Editing a minibinder against the molybdopterin synthase sulfur carrier subunit

Target, the molybdopterin synthase sulfur carrier subunit from Betaproteobacteria: MKIQLRFFAALREKLGVSQESIDIPDDIKTIDDLKNYLCKRNALWSEVLAGNQVIRCALNQVMVDSSTPLSDDAEVAFFPPVTGG

Starting binder, 72 residues: GSPFRLFLVVETAGLLAYVEMEGDEATINVMYKDESPRMRRRIRRVVRRAIRLVRRIDPDAEIEINFFYDPQ

The site centered on the target's strand residues F8, A58, A77 and F79, with A9, M63 and V82 in nearby loops and the positive charges of R6, R12 and R56 around them. The binder covered it with four strands and adjoining loops. All structures and binding outcomes here came from computer models, with nothing measured. Each mutant was made from the current lead, initially the starting binder, and compared with it.

The first mutant combined F to S at position 67 with Q to Y at position 72. F67 had only grazed target Q61, and Q72 had no consistent partner. Predicted binding was much weaker. S67 still grazed Q61, while Y72 brushed target R56, V64 and D65. These contacts don't explain the drop, though losing the phenylalanine may have unsettled the binder's own fold.

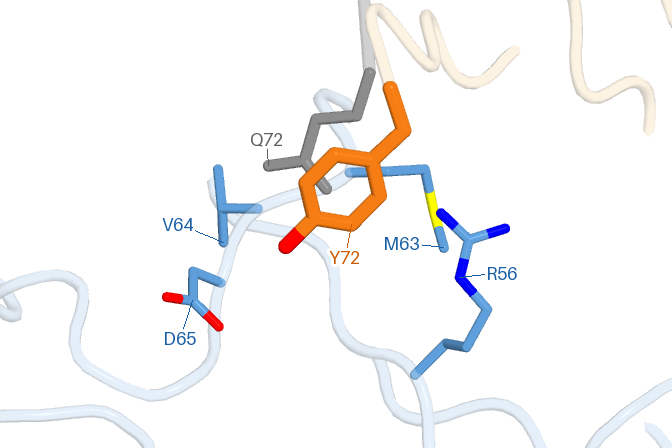
Q to Y at position 72 near target R56, M63, V64 and D65, with the old side chain gray, the new one orange and target residues blue. Here and below, any dashes link polar atoms that lie close in one sampled model; only those that persist from model to model count as bonds in the text.

Next came E to Q at position 22, in the second strand, where the glutamate formed a salt bridge with target R12. Predicted binding was essentially unchanged, and the edit was not kept. Q22 hardly reached R12, so the bridge was probably dispensable, perhaps because binder E20 also paired with that arginine.

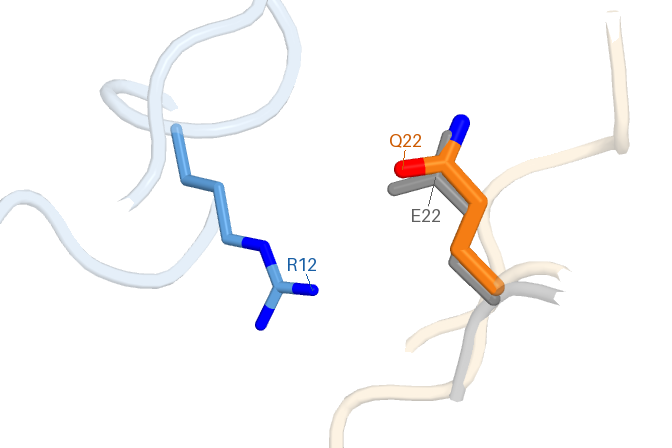
E to Q at position 22 beside target R12.

In the third strand, M to I at position 31 replaced a side chain resting against target M63 and F79. This weakened predicted binding. I31 kept F79 but lost M63, and a new hydrogen bond from binder Q72 to target D65 did not make up the difference. The shorter, branched isoleucine apparently could not span both partners.

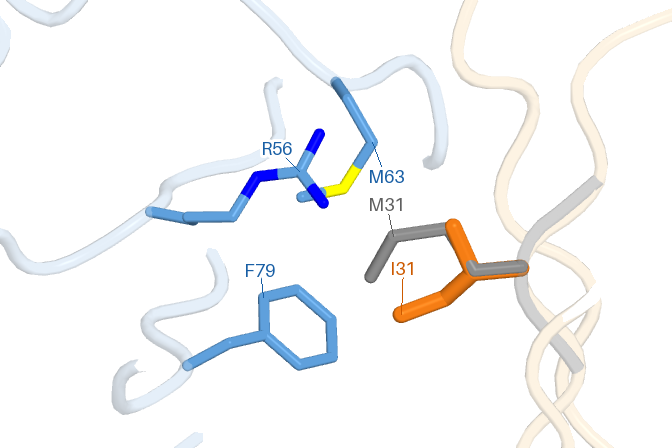
M to I at position 31 with target R56, M63 and F79.

Another mutant paired N to D at position 66 with F to V at position 68, in the fourth strand. N66 had skimmed target R6 and F8, whereas F68 nestled among target F8, A58, Q61, A77 and F79. Predicted binding became far weaker, and the binder could not be placed reliably. Removing a large ring from that mostly hydrophobic patch is the likelier cause, but neither edit was tried alone.

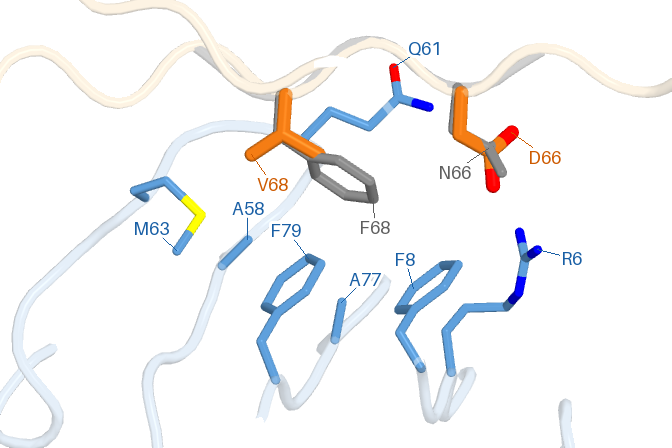
F to V at position 68 and N to D at position 66, overlaid on the current lead's pose, near target R6, F8, A58, Q61, A77 and F79.

L to P at position 6 altered a first-strand residue that touched target A9. The result was much weaker predicted binding. P6 made no lasting contact, and binder Y18 also lost its hold on A9. Proline lacks a backbone NH and suits strands poorly, so it may have distorted the sheet.

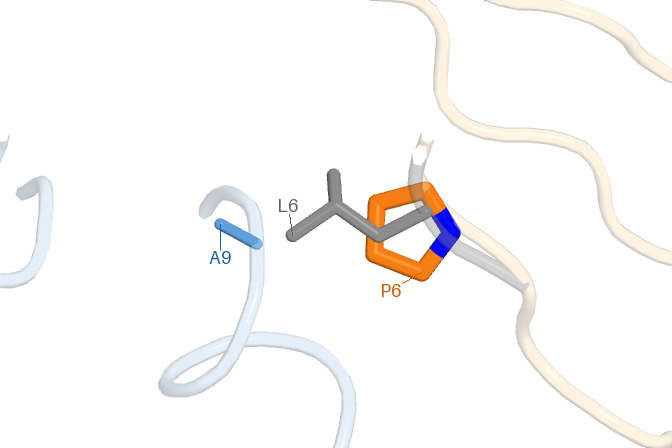
L to P at position 6 beside target A9.

In the binder's tail, D to R at position 70 came with P to V at position 71. D70 had formed a salt bridge with target R56 and leaned on M63, while P71 lay against target V62. Predicted binding fell sharply, with no dependable pose for the complex. Facing R56 with another arginine plausibly caused repulsion, although losing the rigid proline could also have mattered.

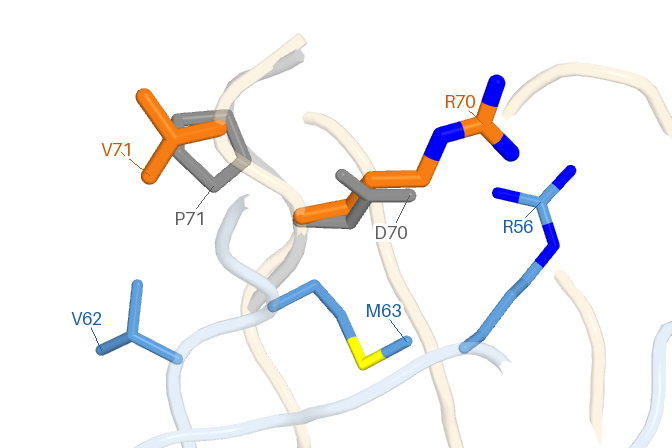
D to R at position 70 and P to V at position 71 with target R56, V62 and M63.

E to Q at position 11 was then combined with E to Y at position 20. E11 had lightly touched target V82, T83 and G84. E20 lay against target F8 and R12, hydrogen bonded to the A9 backbone and formed a salt bridge with R12. This mutant was predicted to bind much more weakly. Q11 only grazed V82, and Y20 rested on A9 and R12 without either polar bond. Binder F4 lost target A9 and R12, while binder E25 picked up a bridge to R12 and binder T27 met target F8. The rearrangement suggests that tyrosine substituted poorly for glutamate, though its effect was not isolated.

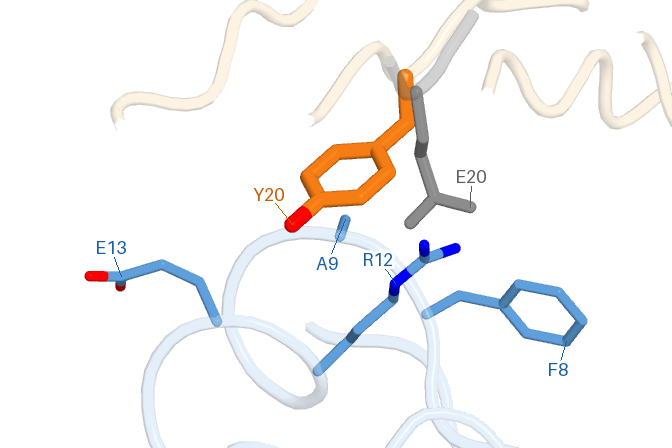
E to Y at position 20 among target F8, A9, R12 and E13.

The next mutant carried E to D at position 22 and D to L at position 70, changing the salt bridge partners of target R12 and R56, respectively. Much weaker predicted binding followed, and the modelled pose was uncertain. Since position 22 had already tolerated losing its charge, suspicion falls mainly on the leucine, which could not pair with R56.

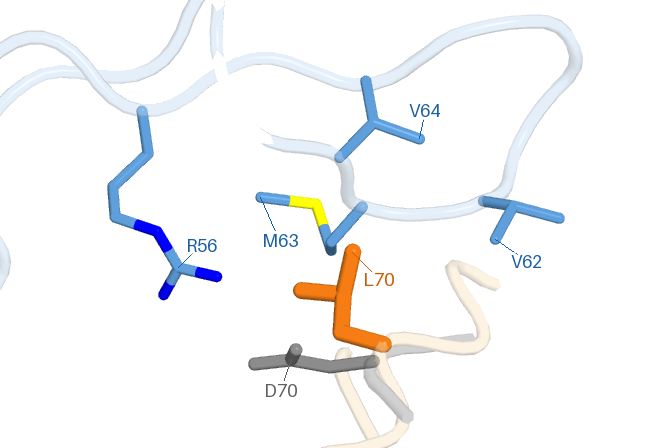
D to L at position 70, overlaid on the current lead's pose, with target R56, V62, M63 and V64.

Y to W at position 18 changed a second-strand residue that sat against target A9. Predicted binding was much stronger, and this mutant became the current lead. W18 contacted target F8, F79 and V82 instead, although binder F68 slipped off target A77. The larger indole ring probably buried more of the hydrophobic center than tyrosine could reach.

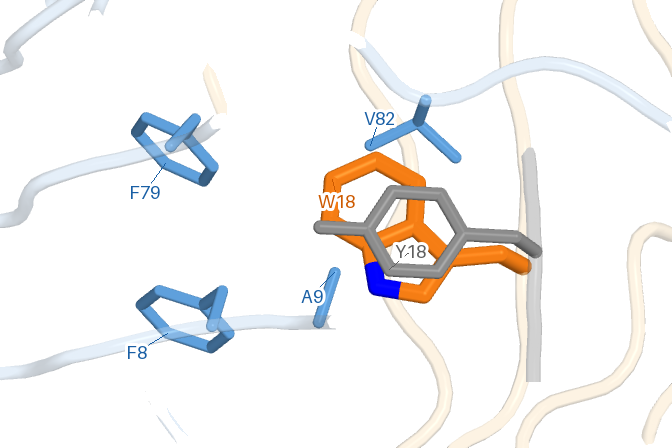
Y to W at position 18 with target F8, A9, F79 and V82.

With W18 in place, E to R at position 11 was paired with E to Q at position 22. In the current lead, E11 hydrogen bonded to the backbone of target G84, and E22 bridged to target R12. Predicted binding grew stronger, so both edits were carried forward. R11 bonded to the backbone of target V82, Q22 only skimmed R12, and binder F68 regained target A77. Since the glutamine had made little difference earlier, the arginine probably supplied the gain, its long side chain being well suited to reaching a backbone carbonyl.

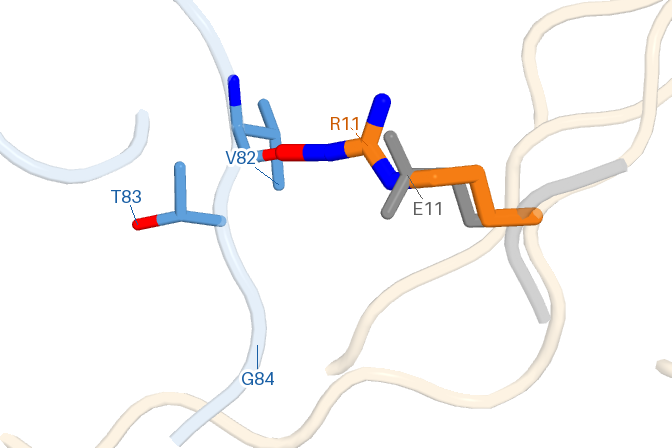
E to R at position 11 near target V82, T83 and G84.

N to H at position 29 replaced a third-strand residue lying against target F8. Binding was predicted to be far weaker. H29 still touched F8, but binder W18 no longer did, and binder F4 and L8 lost target A9 and G84, respectively. The bulkier ring may have crowded the area and shifted the sheet.

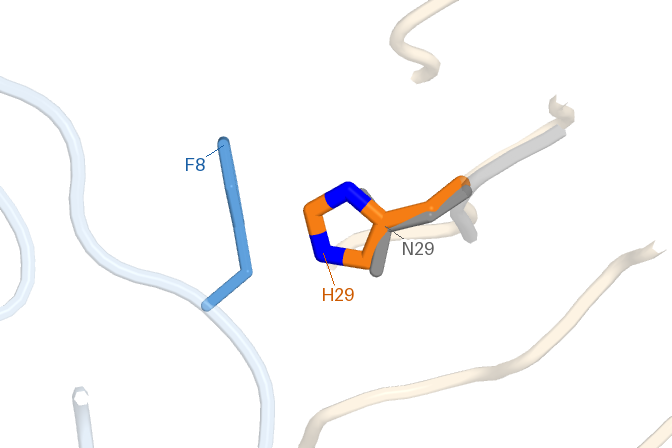
N to H at position 29 beside target F8.

M to Y at position 31 put an aromatic ring where methionine had spanned target M63 and F79. Predicted binding weakened greatly. Y31 held M63 but lost F79, the reverse of isoleucine. Both results suggest that methionine's flexible, unbranched chain fitted the two partners in a way these stiffer shapes could not.

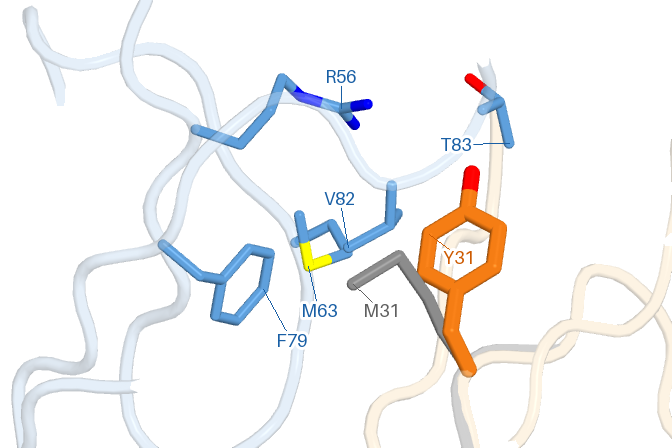
M to Y at position 31 with target R56, M63, F79, V82 and T83.

E to R at position 20 was tried with Q to M at position 22. E20 had engaged target F8, A9 and R12, while Q22 made only glancing contact with R12. The pair gave far weaker predicted binding and no trustworthy pose. Reversing the charge beside R12 seems the likelier cause, although this mutant could not separate the edits.

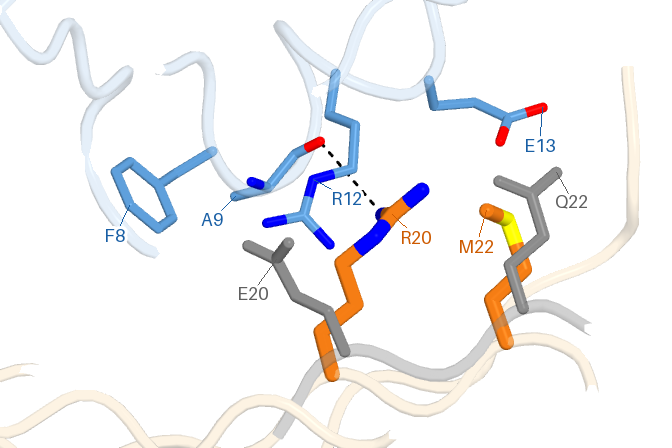
E to R at position 20 and Q to M at position 22 with target F8, A9, R12 and E13.

Y to N at position 69 came together with D to W at position 70. The Y69 backbone had hydrogen bonded to the backbones of target Q61 and M63, and D70 had paired with target R56. Predicted binding was much weaker, and the binder's placement was unresolved. Asparagine may have supported the strand less well, while tryptophan added bulk and removed the charge. Either could have contributed.

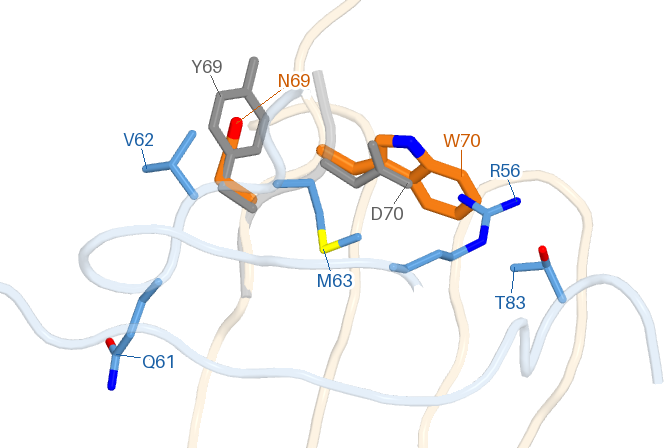
Y to N at position 69 and D to W at position 70 with target R56, Q61, V62, M63 and T83.

R to E at position 11 restored the original glutamate where arginine had bonded to the backbone of target V82. Predicted binding came out weaker. E11 returned to the backbone of target G84, and binder F68 again lost target A77. Because Q22 stayed, this isolated the benefit of arginine, which may reflect better hydrogen bond geometry or a more suitable charge near the target's C terminus.

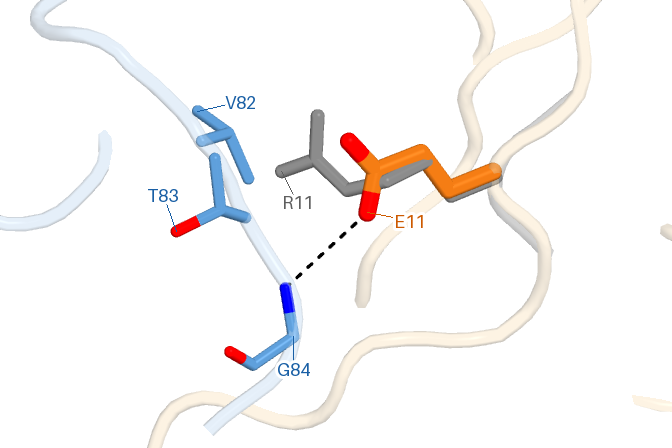
R to E at position 11 near target V82, T83 and G84.

The same R to E at position 11 was then joined by Y to R at position 69. R11 had bonded to target V82, and Y69 to target Q61 and M63. Predicted binding stayed about level, and the current lead was retained. E11 bonded to the target's G84 backbone and rested on T83, while R69 preserved the backbone pairing, which needs no particular side chain. Binder L8 and P71 lost target G84 and V62, respectively. R69 may have offset the cost of the glutamate, but the contacts do not clearly show how.

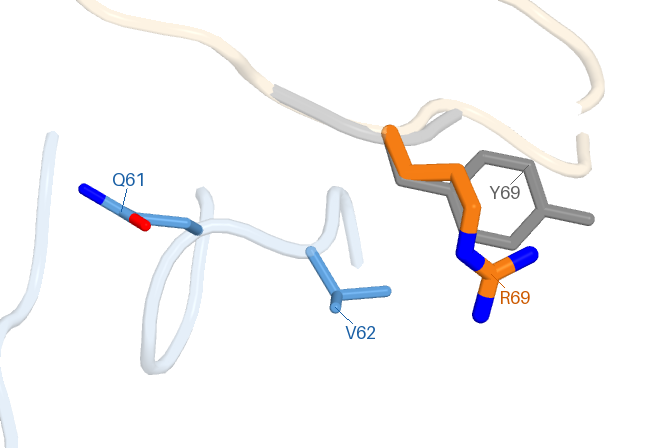
Y to R at position 69 beside target Q61 and V62.

E to R at position 20 was also made alone, replacing the glutamate that touched target F8, bonded to the A9 backbone and paired with R12. Predicted binding was far weaker, with no reliable pose. This edit was therefore damaging without the methionine at position 22, probably because it removed both polar bonds and set a positive charge against R12.

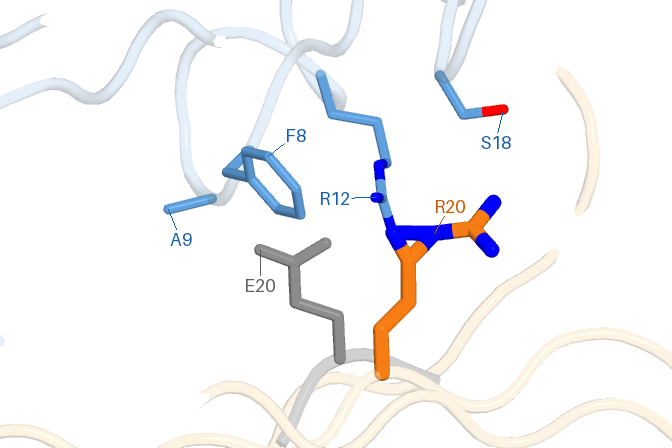
E to R at position 20 with target F8, A9, R12 and S18.

The best design overall carried E to R at position 11, Y to W at position 18 and E to Q at position 22. Its predicted binding was much stronger than the starting binder's, and its interface was modelled with confidence.

Final binder: GSPFRLFLVVRTAGLLAWVEMQGDEATINVMYKDESPRMRRRIRRVVRRAIRLVRRIDPDAEIEINFFYDPQ

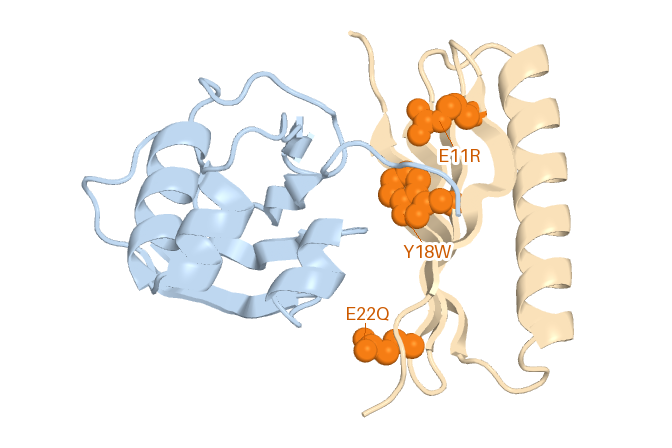
The whole final complex, with the target pale blue, the binder pale orange and side chains that differ from the start as orange spheres.

Against this target, the predictions favor a binder that covers the hydrophobic patch around target F8 and F79 with tryptophan at position 18, flexible methionine at 31 and, probably, phenylalanine at 68, with compact asparagine at 29. Around that center, they favor glutamate at 20 for target R12 and the A9 backbone, and arginine at 11 for the target's V82 backbone. Aspartate at 70, facing target R56, also looks important, though it was only changed alongside other edits. Position 22 can do without its charge, and position 69 seems to contribute mainly through backbone pairing. The predictions argue against proline at strand position 6, bulkier or stiffer replacements at 29 and 31, and positive charges facing the target's arginines.